Interviewer: The target is an Hpt domain-containing protein from Flavobacteriaceae, of a family that passes phosphate along signalling chains. Its sequence is MTEQPNLEYINQLSGDDMDFKQQFITILKEEFPLEKEVYYDHVENARLKQTADIVHKIKHKFNILGLHNSYEVAVRYEKELLEGRTHSETEFKSILKKVETYLDII
The starting design is a 79-residue minibinder: QKTFEEYVREEIEFIKFILQVLFEIVLRIREEDKKSGDEEEARERVRKMIRRFLSFSPEEFREFLREEEREERRRRLSQ

The predicted pose of the binder on its target:
Amino acid sequence: MTEQPNLEYINQLSGDDMDFKQQFITILKEEFPLEKEVYYDHVENARLKQTADIVHKIKHKFNILGLHNSYEVAVRYEKELLEGRTHSETEFKSILKKVETYLDII
Amino acid sequence: QKTFEEYVREEIEFIKFILQVLFEIVLRIREEDKKSGDEEEARERVRKMIRRFLSFSPEEFREFLREEEREERRRRLSQ
Repeated sequence: MTEQPNLEYINQLSGDDMDFKQQFITILKEEFPLEKEVYYDHVENARLKQTADIVHKIKHKFNILGLHNSYEVAVRYEKELLEGRTHSETEFKSILKKVETYLDII
Repeated sequence: QKTFEEYVREEIEFIKFILQVLFEIVLRIREEDKKSGDEEEARERVRKMIRRFLSFSPEEFREFLREEEREERRRRLSQ
């Protein structure tokens, strides 16, 4: 029922190359918090178009972490924002928390 | 016209494809660095490439591939 973030795709991509795997994970851990801060700033100031732009960037990390249903939520939310609506905001924020927690423990 | 589900599925496959291309480029960077011996420069090149690939739109990726093709051709002509 509930999907969980994981490293299956990253492991599949990197194979035995542990240095590449570590560099990839390090970049995710560095970039995600910054993107999350940008997201909250745009939401707080009701900048819907800029919010859509940062959601577009963040959603790719969901796929990389195996969160395909969450990616679908992000695609829907991005479209809502461009049309002036925010129906998926609460759900998207909960996904951000899940990813944040996961990236902190790996 | 595509359904939402087809659009999402295509976007997921696109990301997988570009990351496979990224891995092949990383392998090439590392082979070049074995010849040069500058491991720290190689790690920085890989880091920058990973960041670039994580931000690609489909159009940006196509432009990247066209640029790579032109550079490969130029290297062959320069021998």
How does it sit?

Designer: The binder lays two helices on the target. Along helix 1, Phe4, Tyr7 and Val8 rest against the target's Glu72, Val75 and Arg76, Leu19 meets Tyr9, Leu13 and Ile64, and Arg30 pairs with Asp17 and Asp19. On helix 2, Ile50 sits among Phe20, Gln23, Phe24 and Ile27, while Arg47 and Arg51 reach Glu30. All of this is modelled: structures and binding changes alike are a computer's predictions, and nobody has observed them. Whether any of these designs really binds is unknown.

Interviewer: Take the mutant with Val26 to Ala and Arg51 to Lys. What is the expected binding outcome?

Designer: In the template, Val26 on helix 1 touches the target's Phe20. Arg51 on helix 2 lies along Ile27 and forms salt bridges with Glu30 and Glu31. Probably diminished binding, so the template stays. The model no longer settles on a placement. Lysine keeps the charge, so the smaller alanine may matter more, but the pair can't be separated.

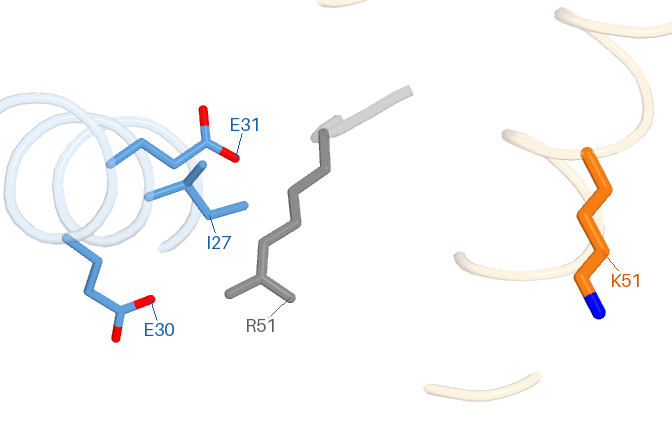
Arg51 to Lys near the target's Ile27, Glu30 and Glu31, with the old side chain gray, the new one orange and the target blue. These views use one predicted model apiece and draw its polar contacts as dashes; the text goes by what most predictions agree on, which may be fewer bonds.

Interviewer: Next, Tyr7 to Val with Val46 to Leu. In what direction, if any, does that move binding?

Designer: Tyr7, on helix 1, rests against the target's Val75, and Val46, on helix 2, against Gln23. Downward, the model predicts, and the template is unchanged. Again no trustworthy placement emerges. Valine is much smaller than tyrosine and may cover less of Val75, though the leucine could share the blame.

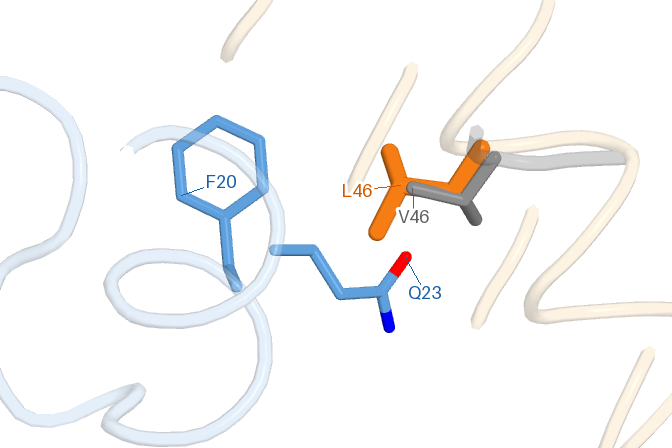
Val46 to Leu, with the target's Phe20 and Gln23.

Interviewer: Leu22 to Ile and Arg51 to Trp. Is that a stronger or a weaker candidate?

Designer: Leu22, on helix 1, only grazes the target's Phe20 and Phe24. Arg51 still has its two glutamate partners. Neither; it is predicted to be roughly equivalent, and the template stays. The binder shifts to a different pose, where Ile22 meets Phe20 and Trp51 touches nothing lasting. The contacts don't explain why the ranking holds level.

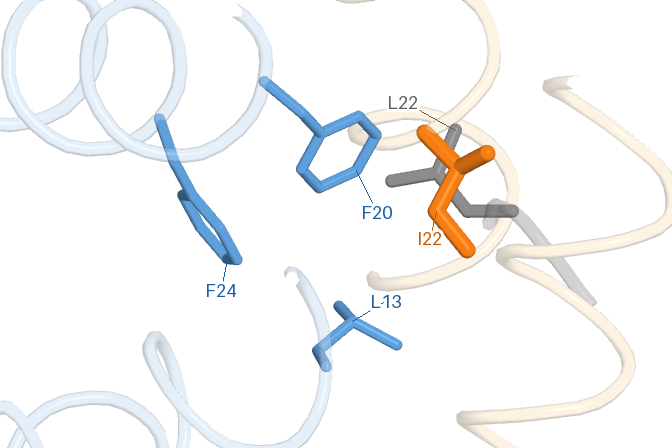
Leu22 to Ile, with the target's Leu13, Phe20 and Phe24.

Interviewer: Now Arg47 to Asp and Pro58 to Ile. What binding outcome is expected?

Designer: Arg47, on helix 2, lies on the target's Ile27 and pairs with Glu30. Pro58, at helix 3, has no lasting contact. Probably improved binding, so both swaps join the template. Asp47 has only light contact with Gln23 and Ile27, but Ile58 sits against His56 and His60, and its backbone hydrogen-bonds to His56. That new greasy contact may help. It comes at a price: Tyr7 leaves Val75, and Arg30 and Arg43 lose Asp19.

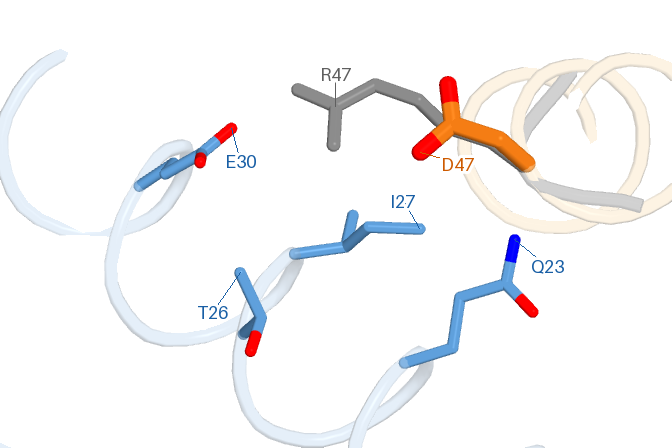
Arg47 to Asp, with the target's Gln23, Thr26, Ile27 and Glu30.

Interviewer: On that template, Arg30 to Thr and Leu54 to Arg. Which way does binding move, if at all?

Designer: Arg30, near the end of helix 1, holds a salt bridge with the target's Asp17. Leu54, on helix 2, nestles against Phe24 and Leu28. Downward, and by a large step in the prediction; the template stays. No reliable placement survives. Threonine can't replace the salt bridge, and arginine brings charge to a greasy spot; either could be responsible.

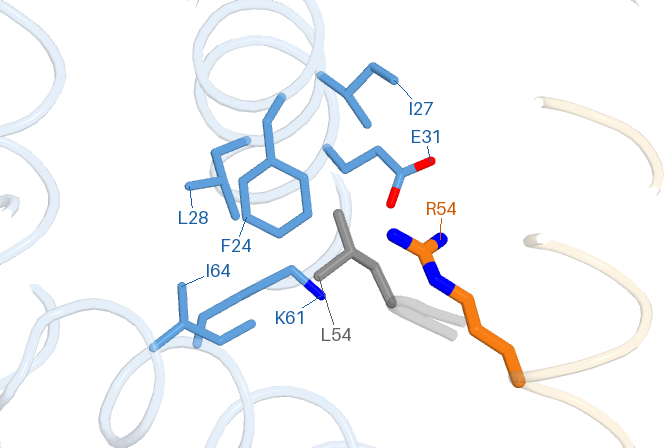
Leu54 to Arg, with the target's Phe24, Ile27, Leu28, Glu31, Lys61 and Ile64.

Interviewer: A four-swap mutant: Leu19 to Lys, Gln20 to His, Ser55 to Pro and Ile58 to Val. Stronger or weaker?

Designer: Leu19, on helix 1, rests on the target's Tyr9 and Ile64, with Gln20 lightly touching Tyr9 and Leu13. Ser55, on helix 2, brushes Lys57, and Ile58 holds His56 and His60. Much weaker, it seems from the model, so the template is kept. The pose dissolves. Lysine's charge suits Ile64 poorly, which may contribute, but four swaps leave the cause open.

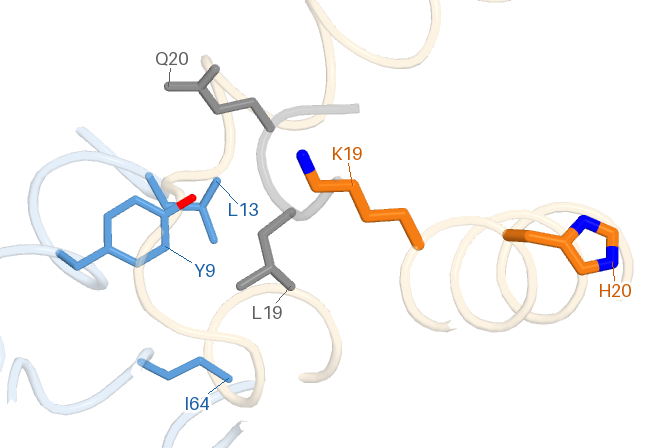
Leu19 to Lys and Gln20 to His, with the target's Tyr9, Leu13 and Ile64.

Interviewer: Phe4 to Tyr, Gln20 to Met, Arg30 to Lys and Ile50 to Val. What outcome is expected?

Designer: Phe4 covers the target's Glu72, Val75 and Arg76, Gln20 skims Tyr9 and Leu13, and Arg30 pairs with Asp17, all from helix 1. On helix 2, Ile50 fills in among Phe20, Gln23, Phe24 and Ile27. Probably diminished binding, by prediction, and the template stands. The binder moves and all four positions lose their contacts. Valine is shorter than isoleucine and may fill that patch less well, though nothing isolates it.

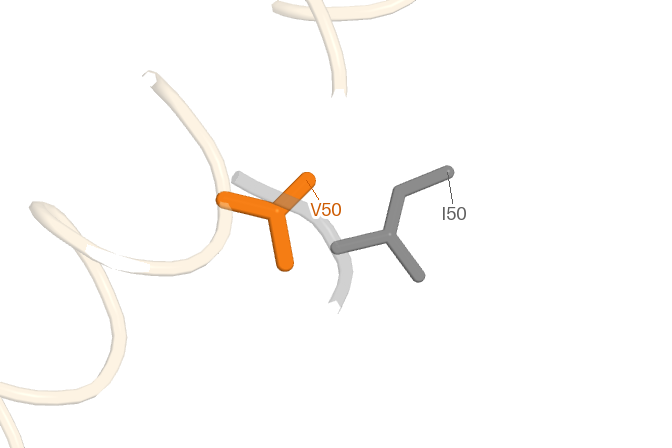
Ile50 to Val, with the old binder laid onto the new pose and no target residue close enough to be drawn.

Interviewer: Glu11 to Gln with Val26 to Gln. In what direction does binding go?

Designer: Both sit on helix 1. Glu11 forms a salt bridge with the target's Lys59 and a hydrogen bond to Tyr71, while Val26 touches Phe20. Downward, the model expects; the template remains. The pose changes and neither glutamine finds a stable partner. Glutamine has no charge to offer Lys59, a plausible part of the loss.

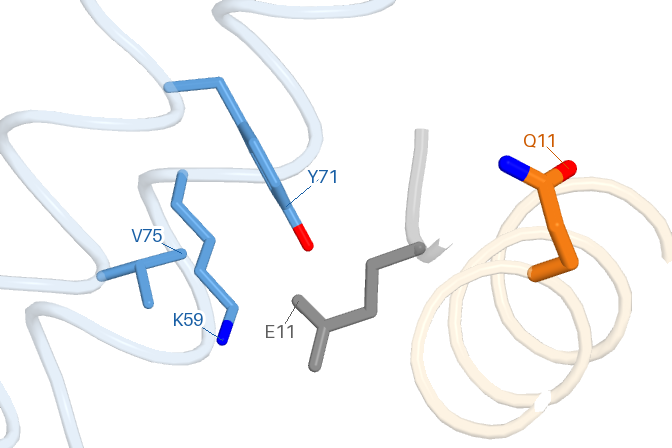
Glu11 to Gln, with the target's Lys59, Tyr71 and Val75.

Interviewer: Ile12 to Asn, Phe23 to Arg, Arg30 to Val and Ser57 to Leu. Is this mutant stronger or weaker?

Designer: On helix 1, Ile12 lies against the target's Asn63, His68 and Tyr71 and its backbone bonds to Asn63. Phe23 covers Leu13, Ser14 and Phe20, and Arg30 pairs with Asp17. Ser57, in the loop after helix 2, skims His56 and His60. Weaker, the prediction says, and the template holds. The binder relocates and all four contacts go. Valine can't pair with Asp17, which may be one factor among several.

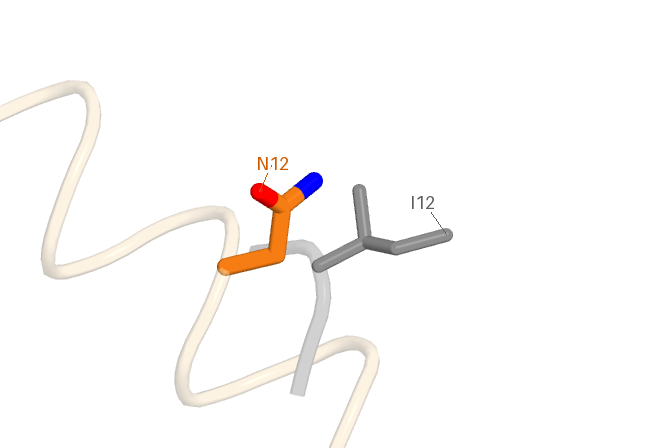
Ile12 to Asn, with the old binder laid onto the new pose and no target residue close enough to be drawn.

Interviewer: Ile15 to Tyr and Leu54 to Trp. What is the expected outcome?

Designer: Ile15, on helix 1, makes light contact with the target's His60, Asn63 and Tyr71; Leu54, on helix 2, sits on Phe24 and Leu28. Probably diminished binding, as modelled, so nothing carries forward. The pose shifts and both positions come away from the target. Both newcomers are much bulkier, and may simply not fit.

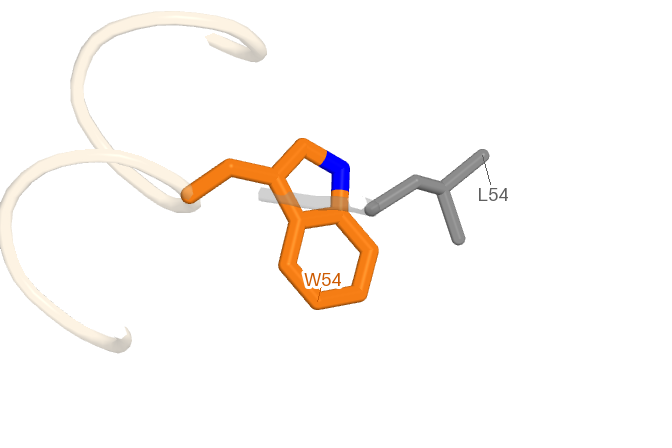
Leu54 to Trp, with the old binder laid onto the new pose and no target residue close enough to be drawn.

Interviewer: Phe23 to Thr, Asp47 to Leu, Leu54 to Glu and Ile58 to Ala. Which way, if any?

Designer: Phe23 covers the target's Leu13, Ser14 and Phe20, Asp47 grazes Gln23 and Ile27, Leu54 rests on Phe24 and Leu28, and Ile58 holds His56 and His60. Downward, and far, in the model's estimate; the template stays. The binder sits elsewhere and all four positions lose the target. Glutamate's charge is a poor match for Phe24 and Leu28, though three other swaps ride along.

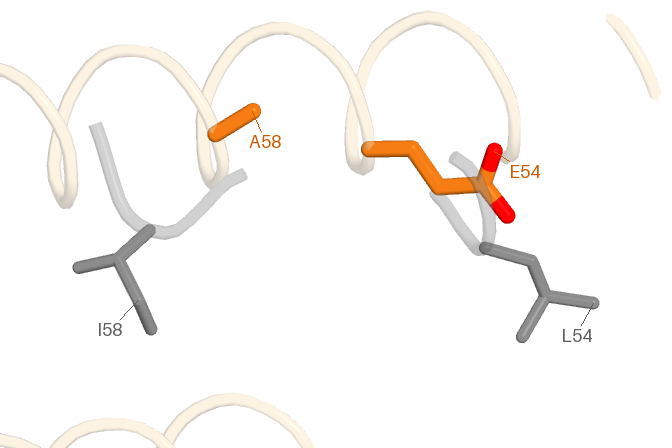
Leu54 to Glu and Ile58 to Ala, with the old binder laid onto the new pose and no target residue close enough to be drawn.

Interviewer: Phe23 to Tyr and Phe56 to Leu. Stronger or weaker?

Designer: Phe23 has the same three neighbors, and Phe56, in the loop, bonds to the target's His60 through its backbone. Stronger, it seems from the prediction, and both swaps enter the template. Tyr23 still lies on Phe20 and now hydrogen-bonds to Asp17. Leu56 keeps the backbone bond. Tyrosine's added hydroxyl beside an acidic residue is the likelier help, but the two swaps aren't tested apart.

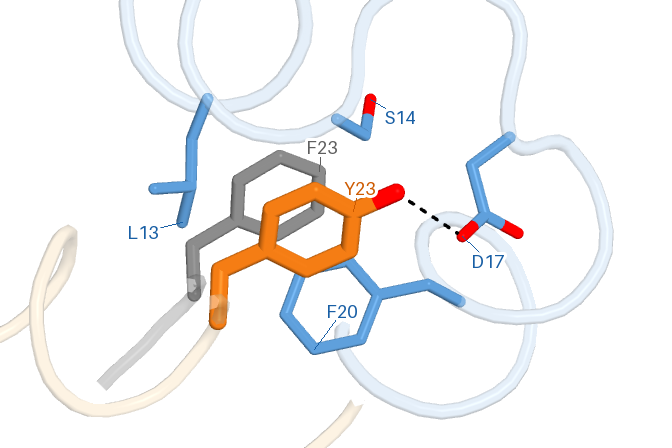
Phe23 to Tyr, with the target's Leu13, Ser14, Asp17 and Phe20.

Interviewer: From there, Lys16 to Phe, Arg30 to His, Arg43 to Thr and Ser57 to Gln. What is expected?

Designer: Lys16, on helix 1, rests on the target's Tyr9 and bonds to it through its backbone. Arg30 pairs with Asp17, Arg43 on helix 2 lies on Gln23 with a backbone bond, and Ser57 skims His56 and His60. Probably diminished binding, with a large predicted drop; the template stays. In a shifted pose, only Gln57 finds a partner, Tyr9. Histidine is mostly uncharged at neutral pH, so a weaker hold on Asp17 may contribute.

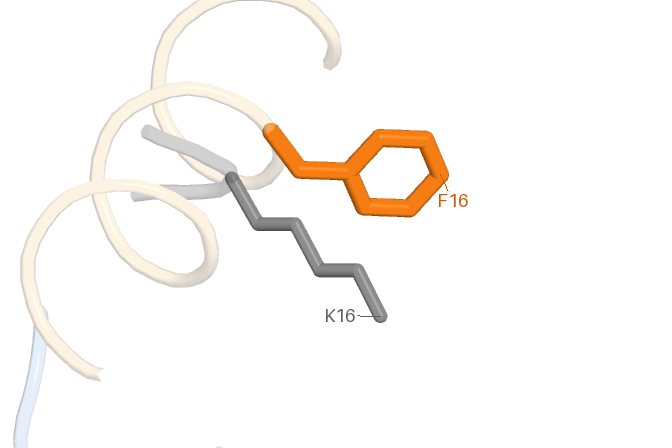
Lys16 to Phe, with the old binder laid onto the new pose and no target residue close enough to be drawn.

Interviewer: Glu11 to Gln again, this time with Ser57 to Ile. In what direction?

Designer: Glu11 still pairs with the target's Lys59 and bonds to Tyr71; Ser57 still skims His56 and His60. Downward, the model predicts, leaving the template alone. The pose changes and both contacts vanish. The lost charge opposite Lys59 again offers a reason, this time with a different companion.

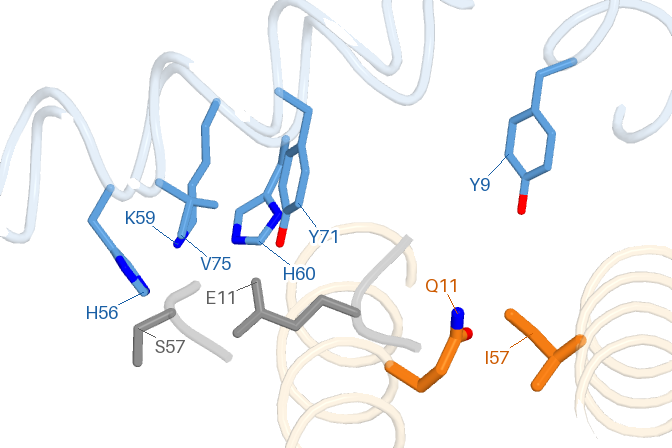
Glu11 to Gln and Ser57 to Ile, with the target's Tyr9, His56, Lys59, His60, Tyr71 and Val75.

Interviewer: Ile12 to Gln, Lys16 to Glu, Val46 to Thr and Phe61 to Leu. Stronger or weaker?

Designer: Ile12 lies on the target's Asn63, His68 and Tyr71, with a backbone bond to Asn63. Lys16 has Tyr9, Val46 has Gln23, and Phe61 on helix 3 has nothing lasting. Stronger, by prediction, and all four swaps carry forward. Gln12 keeps the backbone bond while its side chain adds hydrogen bonds to Asn63 and the backbone of His68. Thr46 bonds to Gln23, Glu16 keeps the lysine's contacts, and Leu61 just reaches His60. The new polar partners probably help, even though Ile58 loses His56.

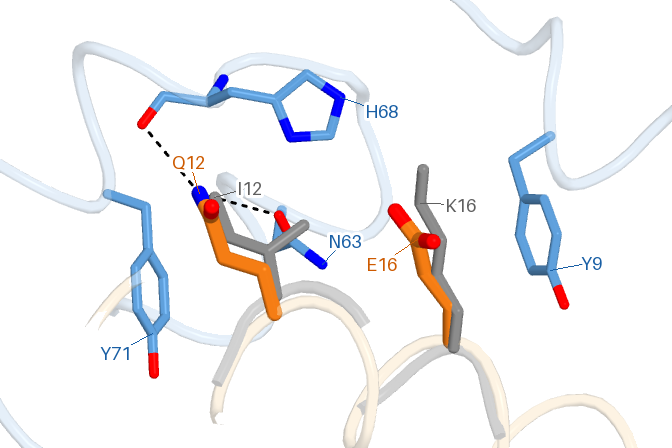
Ile12 to Gln and Lys16 to Glu, with the target's Tyr9, Asn63, His68 and Tyr71.

Interviewer: Arg30 to Glu with Phe53 to Trp. What outcome is expected?

Designer: Arg30 pairs with the target's Asp17, and Phe53, on helix 2, sits against Phe24 and Ile64. Probably diminished binding, and the modelled loss is large; the template stays. The binder shifts, Glu30 touches nothing lasting, and Trp53 lands on Leu13. Glutamate would repel Asp17, a likely contributor.

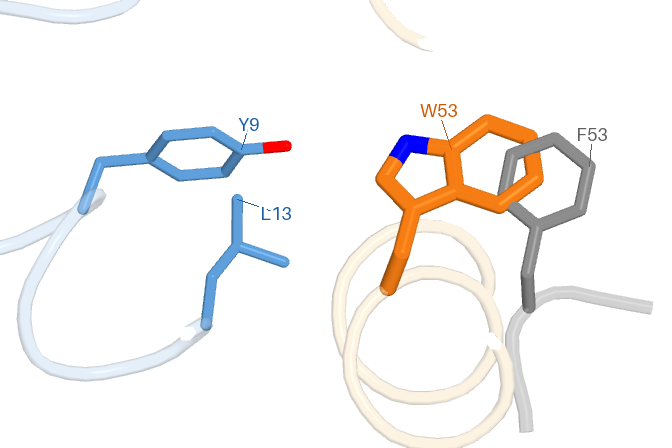
Phe53 to Trp, with the old binder laid onto the new pose and the target's Tyr9 and Leu13.

Interviewer: Tyr23 to His, again with Phe53 to Trp. Which way does binding move?

Designer: Tyr23 bonds to the target's Asp17 and covers Leu13, Ser14 and Phe20; Phe53 has Phe24 and Ile64. Downward, in the prediction, so the template is kept. Yet His23 retains those contacts and adds a bond to the backbone of Leu13, and Trp53 keeps both neighbors. The contacts at the swapped positions don't explain the result. Elsewhere, Gln12 loses its side-chain bond to Asn63, and Leu19 leaves Ile64.

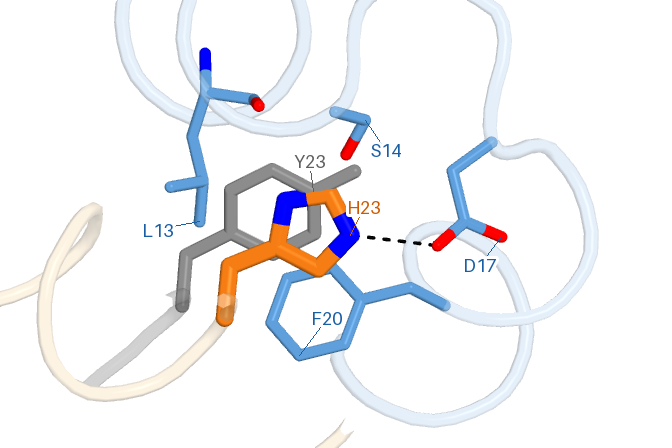
Tyr23 to His, with the target's Leu13, Ser14, Asp17 and Phe20.

Interviewer: Gln12 to Ile, Glu16 to Lys, Asp47 to Glu and Ile58 to Leu. Stronger or weaker?

Designer: Gln12 bonds to the target's Asn63 and His68, Glu16 holds Tyr9, Asp47 bonds to Gln23 and lies on Ile27, and Ile58 has a backbone bond to His60. Weaker, it seems from the model, and the template stands. Ile12 keeps only its backbone bond, Lys16 loses its own, Glu47 loses Gln23, and Leu58 shifts its backbone bond to His56. Isoleucine's side chain can't hydrogen-bond, which may account for part of the drop.

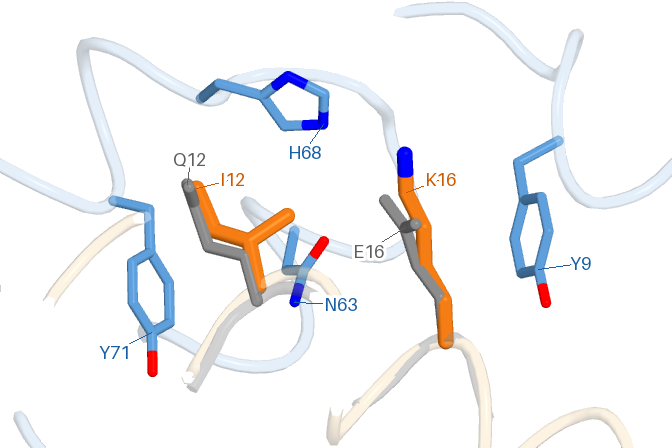
Gln12 to Ile and Glu16 to Lys, with the target's Tyr9, Asn63, His68 and Tyr71.

Interviewer: So which design stands at the end?

Designer: The template with Ile12 to Gln, Lys16 to Glu, Phe23 to Tyr, Val46 to Thr, Arg47 to Asp, Phe56 to Leu, Pro58 to Ile and Phe61 to Leu. It is predicted to bind far better than the start, in a confidently modelled pose. Its sequence is QKTFEEYVREEQEFIEFILQVLYEIVLRIREEDKKSGDEEEARERTDKMIRRFLSLSIEELREFLREEEREERRRRLSQ

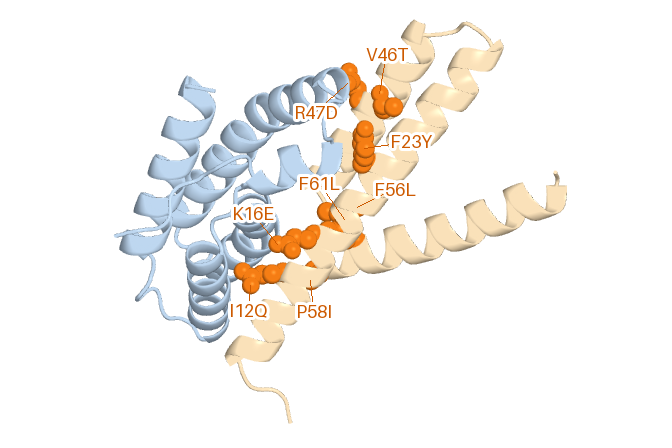
The whole final complex, target pale blue and binder pale orange, with the side chains that differ from the start as orange spheres.

Interviewer: What does this target want from a binder?

Designer: The predictions favor a greasy core with charged and polar contacts around it. Leu19, Ile50, Phe53 and Leu54 serve the core, against the target's Phe24, Ile27, Leu28 and Ile64. At 54, arginine, glutamate and tryptophan all appear in losing mutants, so a mid-sized greasy side chain looks best.

Around the core, charge should match. Arg30 faces Asp17, and mutants replacing it with threonine, lysine, valine, histidine or glutamate all fall. Glu11 faces Lys59, and glutamine loses there twice. Arg51 faces Glu30 and Glu31, but the evidence is mixed: the lysine mutant falls, while the tryptophan mutant holds level in another pose.

Polar groups earn a place where the target offers partners. Position 12 favors glutamine over isoleucine in both directions of exchange, near Asn63 and His68. Position 23 favors tyrosine, beside Asp17 and Phe20. Thr46 and Asp47 both reach Gln23, and Ile58 suits the His56 and His60 edge.

What to avoid is charge against the greasy core, like charge facing Asp17, and oversized side chains where leucine fits. Every mutant here combines swaps, so each lesson is a leaning rather than a proof.